# Reading the interface between a minibinder and a protein adenylyltransferase

A histidine sits on a loop of this protein adenylyltransferase, just ahead of a helix bearing leucine, phenylalanine and isoleucine. A helical minibinder of 83 residues lies across this surface. All structures and outcomes here are computed, and none has been checked by experiment.

Target sequence: MKRNRNLTIQQIVKIAVPVLKKKGVKKASLFGSYARGDAKKRSDVDIIIQPPAGMGIEFVGIKLELEEKLRKKVDLLTYKSIHPLLKEFILADEVRIL

Starting binder: MSKKDEDEEKLYEEVLEIAYELFYEYLGDSDIDEELYEQMLEEFSSYARKFLRITRKRVKLDNEEFVEIFKESATALFEDLFG

Co-folded model of the target and the binder:
């Protein structure tokens, strides 16, 4: 297993966007520490996607492939699943990547 | 076991019950191998931990309130993916 590293947003985009596009995702953003610019070596990469219709179980496959390629833990959400009480907090730092 | 540890353990048991209910509702007739199912449980647990961490920064919720709000979010996630 390769060591944890601190990625730039540009490195995340270069790796993640092709994976997301391959699965039919047309809209995605970063949130959390990477989007704010204060990520640490052990920070998760936090991603929100708009899933295409019928994605189903492929959602887990995307998360796992992103984790493999980024060599970081990935938290994956959908825009619709963001609870209204948390929406402003989560989206305040949103950086559109796809 | 401390009271904090007992509270968190009980909370994660509630989260697991939500996972089983949603998996049954949306995936009940699907042939999913055991390895994928375990990965889905791990993903759901990770989602719950992230959700808890975010809510604790914004609102003060007791465990019952957290479980209710989390269930709404998790249900919306499954509807978005499978609905």
């Amino acid at each position: 297993m390769k060591r944890n590293r601190n990625l730039t947003i540009q490195q995340i985009v270069k790796i993640a966007v092709p994976v997301l596009k391959k699965k039919g995702v047309k809209k995605a953003s970063l949130f959390g520490s990477y989007a704010r610019g204060d990520a640490k070596k052990r920070s998760d990469v936090d991603i929100i996607i708009q899933p295409p219709a019928g994605m189903g179980i492929e959602f887990v496959g995307i998360k796992l492939e992103l984790e493999e390629k980024l060599r970081k833990k990935v938290d994956l959400l959908t825009y619709k699943s963001i609870h209204p009480l948390l929406k402003e907090f989560i989206l305040a730092d949103e950086v559109r990547i796809l | 076991m401390s009271k904090k540890d007992e509270d968190e353990e009980k909370l994660y048991e509630e989260v697991l019950e939500i996972a089983y209910e949603l998996f049954y509702e949306y995936l009940g007739d699907s042939d999913i191998d055991e390895e994928l199912y375990e990965q889905m449980l791990e993903e759901f647990s990770s989602y719950a931990r992230k959700f808890l961490r975010i809510t604790r920064k914004r609102v003060k919720l007791d465990n019952e309130e957290f479980v209710e709000i989390f269930k709404e979010s998790a249900t919306a996630l499954f509807e978005d993916l499978f609905g």

Each variant changes the incumbent, the best design so far. Residues belong to the binder unless assigned to the target.

## 1. Positions 39, 69 and 73

Q: Is changing Gln39 to Val, Ile69 to Tyr and Ser73 to His expected to favour or disfavour binding?

A: It is predicted to disfavour binding. On the second helix, Val39 adds target Val60 and Lys63 to its Leu64 contact. On the third, Tyr69 stays against target His83 and Leu85, and His73 keeps the hydrogen bond to the target's Ser81 backbone. However, Ile54, Leu77 and Leu81 lose target Ile90, Phe59 and Met55 respectively, so the larger rings may disturb packing elsewhere.

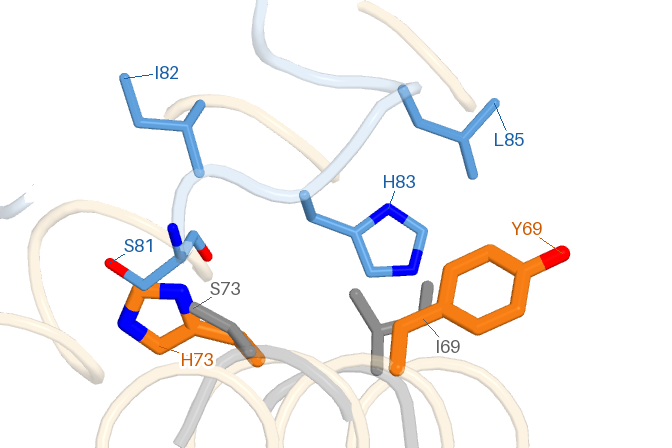
Ser73 to His and Ile69 to Tyr, old side chains gray and new orange, with target Ser81, His83 and Leu85 in blue. These views use one predicted model apiece and draw its polar contacts as dashes; the text follows the consensus of the predictions, so the two can differ.

## 2. Position 80

Q: Relative to the incumbent, would Asp80 to Glu be expected to raise or lower binding?

A: Raise it, according to the prediction. Both acids, on the third helix, pack against target Pro51 and Lys80 and hydrogen-bond to target Thr78. Glutamate also packs against that threonine, and Ala76 now meets target Ser81. The extra methylene probably allows a closer fit. Glu80 is carried forward.

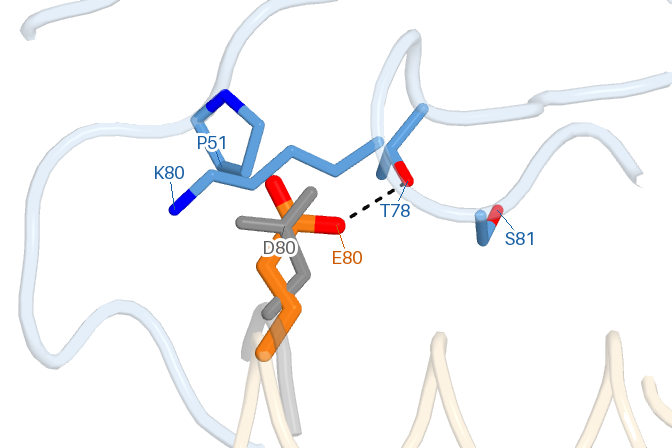
Asp80 to Glu beside target Pro51, Thr78 and Lys80.

## 3. Positions 39, 50 and 81

Q: Would Gln39 to Phe, Lys50 to Tyr and Leu81 to Met hurt the binder's modelled grip?

A: Yes, predicted binding weakens sharply. Phe39 and Met81 both broaden their contacts, but Tyr50, on the second helix, retains only target Phe31. It gives up lysine's salt bridge to target Asp46 and packing against target Asp75. Removing a positive charge beside these acids is a plausible cause, though not an isolated one.

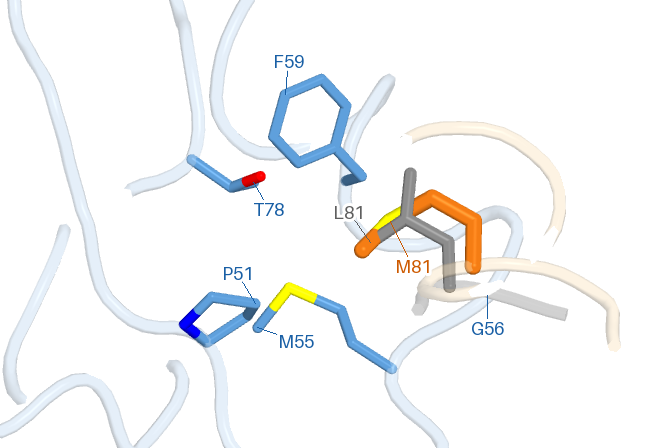
Leu81 to Met near target Pro51, Gly56 and Phe59.

## 4. Positions 39, 80 and 81

Q: Does changing Gln39 to Glu, Glu80 to Lys and Leu81 to Asn undermine the incumbent?

A: Yes, severely in the prediction, which finds no reliable bound arrangement. Only the old contacts offer clues: Lys80 would face the target's own Lys80, while Asn81 and Glu39 would bring polar or charged groups to the target's nonpolar Phe59 and Leu64.

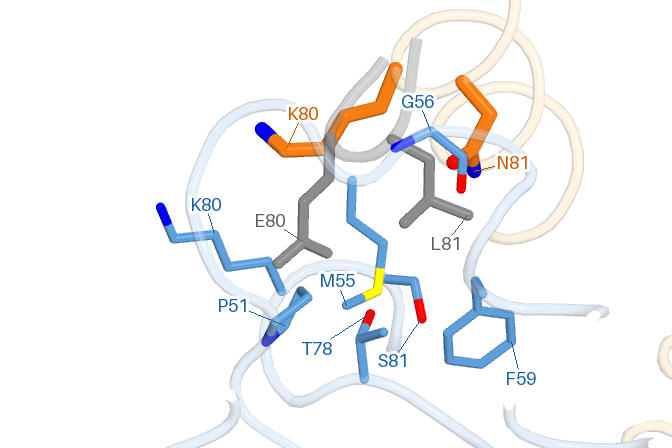
Leu81 to Asn and Glu80 to Lys, with target Pro51, Phe59 and Lys80.

## 5. Positions 36, 49 and 73

Q: Suppose we change Leu36 to His, Arg49 to Lys and Ser73 to Leu. Is the binder expected to become poorer?

A: Yes, much poorer in the model. His36 still meets target Ile57, but is a more polar partner for it. Position 49 has no lasting contact either way. Leu73 trades the hydrogen bond to the target's Ser81 backbone for packing on its Ile82 and His83. Ala76 and Leu81 also lose contacts, suggesting a less well seated third helix.

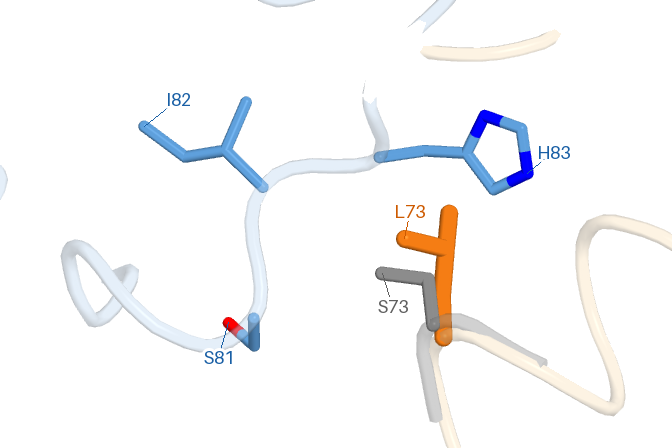
Ser73 to Leu beside target Ser81, Ile82 and His83.

## 6. Positions 43, 76 and 80

Q: Does changing Glu43 to Asp, Ala76 to Glu and Glu80 to Asp favour or disfavour predicted binding?

A: It disfavours computed binding. Asp43 keeps the salt bridge to target Lys63, but Glu76 only grazes target Ser81, where alanine packed. Asp80 surrenders the packing on target Thr78. Since this reverses variant 2, the shorter acid probably explains part of the decline.

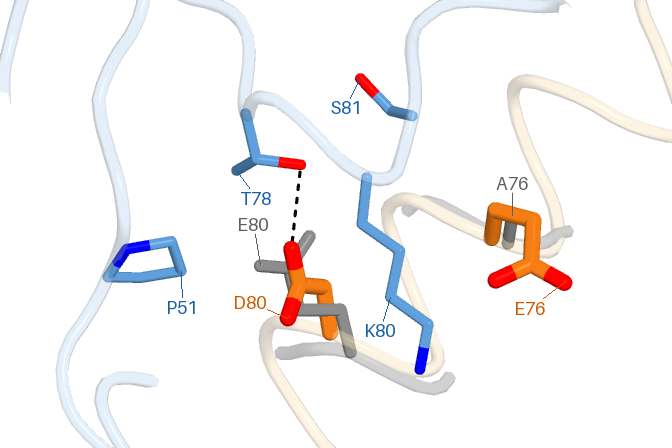
Glu80 to Asp and Ala76 to Glu near target Thr78, Lys80 and Ser81.

## 7. Positions 76, 77 and 82

Q: Would Ala76 to Gln, Leu77 to Trp and Phe82 to His be predicted to raise or lower binding?

A: They are expected to lower it greatly, as the model cannot place the binder with confidence. In the incumbent, Ala76 and Leu77 sit against target Ser81, and Phe82 covers target Gly56 and Ile57. Larger side chains may crowd the first spot, and histidine may be too polar for the second.

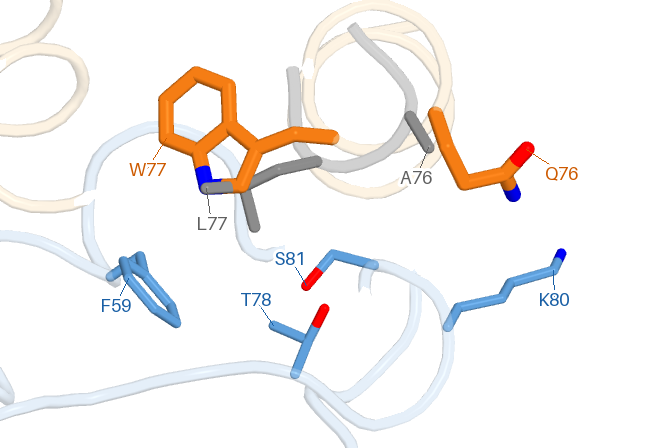
Leu77 to Trp and Ala76 to Gln, with target Phe59, Thr78 and Ser81.

## 8. Position 51

Q: Would Phe51 to Val be expected to hurt the binder's grip?

A: Yes, predicted binding weakens. Phenylalanine reaches from the second helix to target His83 and Leu86. Valine only brushes that leucine, and Ile54 loses it too. Although hydrophobic, valine is probably too short to fill the space.

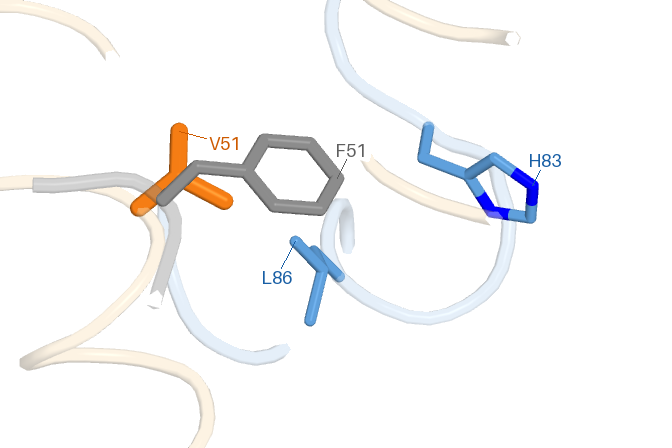
Phe51 to Val facing target His83 and Leu86.

## 9. Positions 43, 49 and 72

Q: Does changing Glu43 to Arg, Arg49 to Val and Glu72 to Ala undermine the incumbent?

A: Yes, the computed binding is far worse. Arg43 still packs on target Lys63, but like charges replace a salt bridge. Ala72 cannot make glutamate's hydrogen bond to target His83, and Val49 makes no stable contact. The lost polar pairings are the likely causes, in unknown proportions.

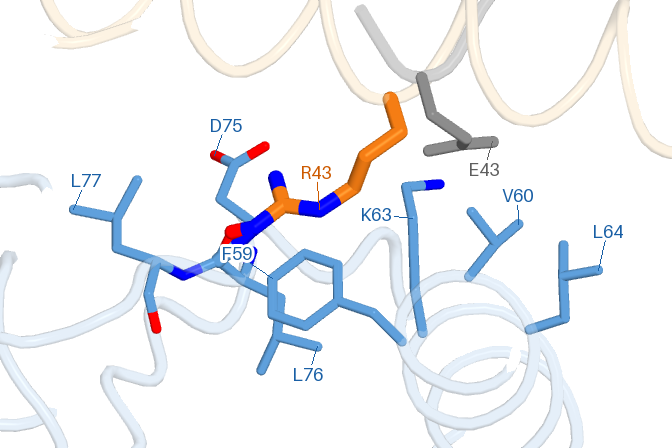
Glu43 to Arg near target Val60, Lys63 and Leu64.

## 10. Positions 47, 80 and 81

Q: Suppose we change Tyr47 to Ile, Glu80 to Gln and Leu81 to Ile. Does the modelled binder become poorer?

A: Yes, it is predicted to. Each position keeps its partners, with Ile47 adding target Asp75 and Ile81 adding target Gly56, so the contacts explain little. Possibly Gln80's missing charge matters beside target Lys80, or Glu43 suffers from its new closeness to target Asp75.

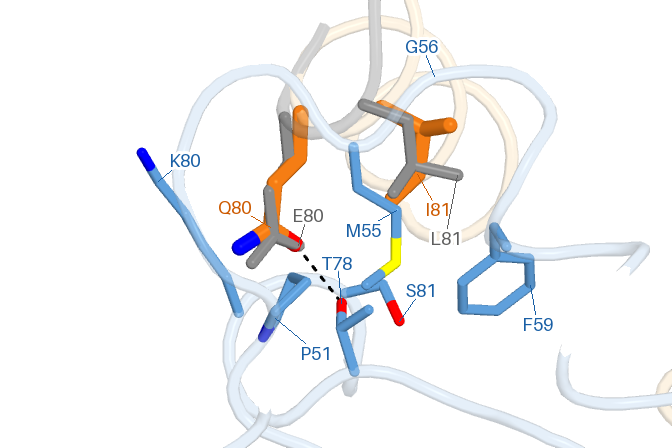
Leu81 to Ile and Glu80 to Gln among target Pro51, Phe59, Thr78 and Lys80.

## 11. Positions 51, 53 and 55

Q: Is changing Phe51 to Met, Arg53 to Tyr and Thr55 to Ser expected to favour or disfavour binding?

A: It is predicted to favour binding. Met51 leaves target His83 and Leu86 for target Leu77 on a strand. Tyr53 makes no lasting contact, and Ser55 largely releases target Leu86, which Ile69 picks up. Ser73 gains a hydrogen bond to the target's His83 backbone. Long, flexible methionine may allow a repacking that valine cannot, but no change is isolated. All three are carried forward.

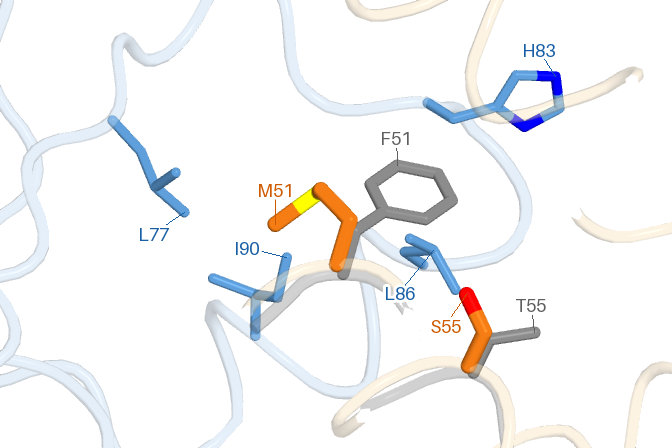
Phe51 to Met and Thr55 to Ser, with target Leu77, His83 and Leu86.

## 12. Positions 46, 47 and 72

Q: Would Ser46 to Gly, Tyr47 to Asn and Glu72 to Asp be expected to raise or lower binding?

A: Lower it, the prediction suggests. Gly46 loses serine's hydrogen bond to target Lys73, and the shorter Asp72 touches target His83 without bonding to it. Asn47 offers target Leu77 less nonpolar surface, and Met51 slips off that leucine. Any of these could contribute.

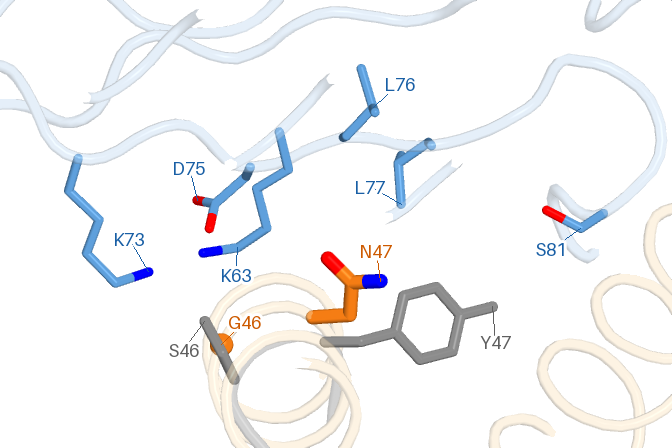
Tyr47 to Asn and Ser46 to Gly near target Lys73, Asp75 and Leu77.

## 13. Positions 45, 58 and 69

Q: Would Ser45 to Ala, Arg58 to Lys and Ile69 to Val hurt the binder's modelled grip?

A: No, predicted binding improves. Lys58, like arginine, packs on target Phe89 near the like-charged target Arg36, and Val69 keeps target His83 and Leu86. Ser73 loses its bond to target Ser81. The contacts do not explain the gain, although Ala45, with no stable target contact, may steady its helix. All three changes join the incumbent.

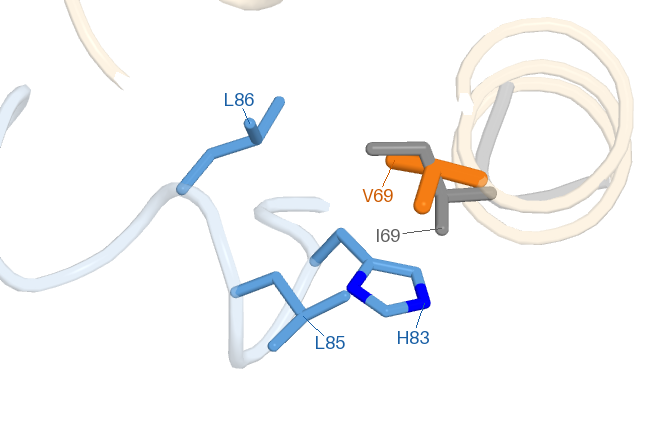
Ile69 to Val beside target His83, Leu85 and Leu86.

## 14. Position 54

Q: Does Ile54 to Leu undermine the incumbent?

A: No, it keeps pace in the prediction. Both isomers pack from the second helix onto target Ile90, which apparently accepts either branching pattern. Ile54 stays.

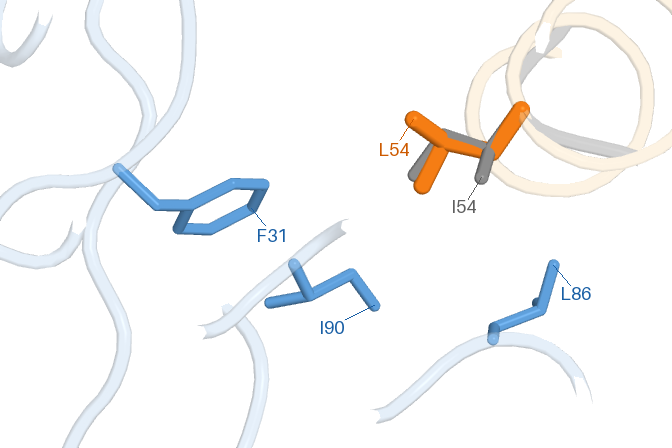
Ile54 to Leu near target Phe31, Leu86 and Ile90.

## 15. Positions 40, 54 and 59

Q: Suppose we change Met40 to Phe, Ile54 to Leu and Val59 to Arg. Is the binder predicted to become poorer?

A: Yes, far poorer by the calculation. Phe40 adds target Val60 to its Ile57 contact. Arg59 gains a salt bridge to target Glu88 and a hydrogen bond to the target's Leu85 backbone, but both it and Val69 lose target Leu86. Leu54 is neutral alone, so suspicion falls on bulk at 40 or charge in the hydrophobic patch at 59.

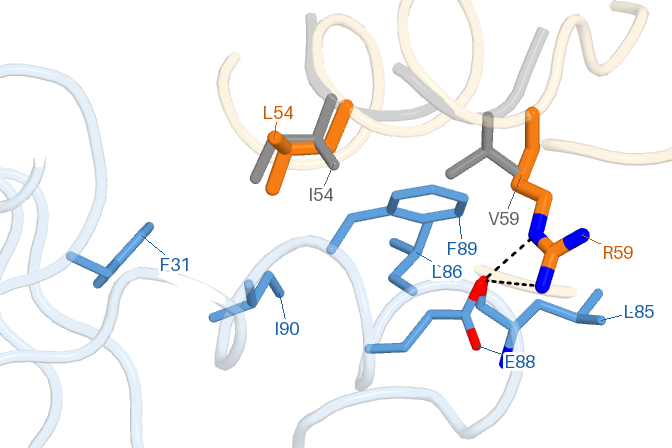
Val59 to Arg and Ile54 to Leu, with target Leu86, Glu88, Phe89 and Ile90.

## 16. Positions 54, 69 and 76

Q: Does changing Ile54 to Val, Val69 to Glu and Ala76 to Phe favour or disfavour computed binding?

A: It is predicted to disfavour binding strongly. Val54 exchanges target Ile90 for target Leu86 and Phe89. Glu69 hydrogen-bonds to target His83 but leaves target Leu86, and Phe76 hardly reaches target Ser81. A charge beside the leucines and disrupted packing may both be costly.

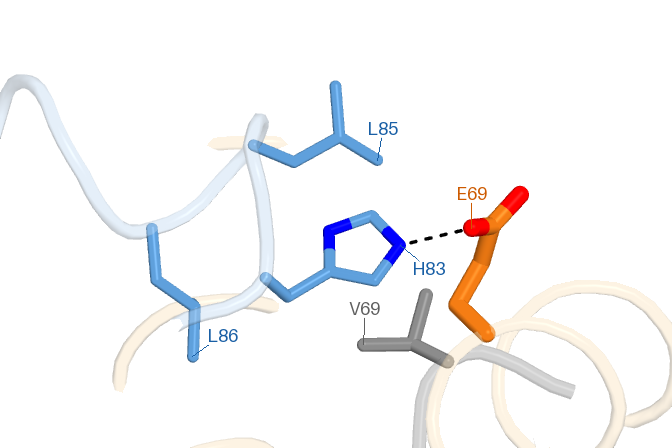
Val69 to Glu beside target His83, Leu85 and Leu86.

## What the target wants

The best design is variant 13, which includes the changes from variants 2 and 11 and is predicted to bind far better than the start.

Final binder: MSKKDEDEEKLYEEVLEIAYELFYEYLGDSDIDEELYEQMLEEFASYARKMLYISRKKVKLDNEEFVEVFKESATALFEELFG

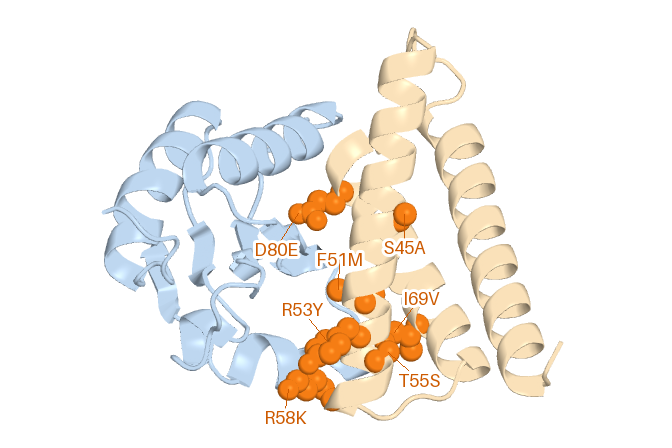
The final complex, target pale blue and binder pale orange, with side chains that differ from the start as orange spheres.

The predictions favour hydrophobic coverage in three places. Leu36, Met40, Leu77, Leu81 and Phe82 cover the target around Ile57 and Phe59. Tyr47 and Met51 meet target Leu77. Ile54 (or leucine), Val59 and Val69 cover the target's Leu86, Phe89 and Ile90 patch.

They also favour matched polar partners: Glu43 with target Lys63, Ser46 with target Lys73, Lys50 with target Asp46 and Asp75, Glu72 with target His83, and Glu80 with target Thr78.

Only positions 51, 54 and 80 are changed singly, so most of this is inference. The predictions argue against shortening position 51 to valine or position 80 to aspartate, enlarging positions 73 and 76, reversing the charge at 43 or 80, and putting polar or charged groups on the hydrophobic patches, even when they bring new bonds.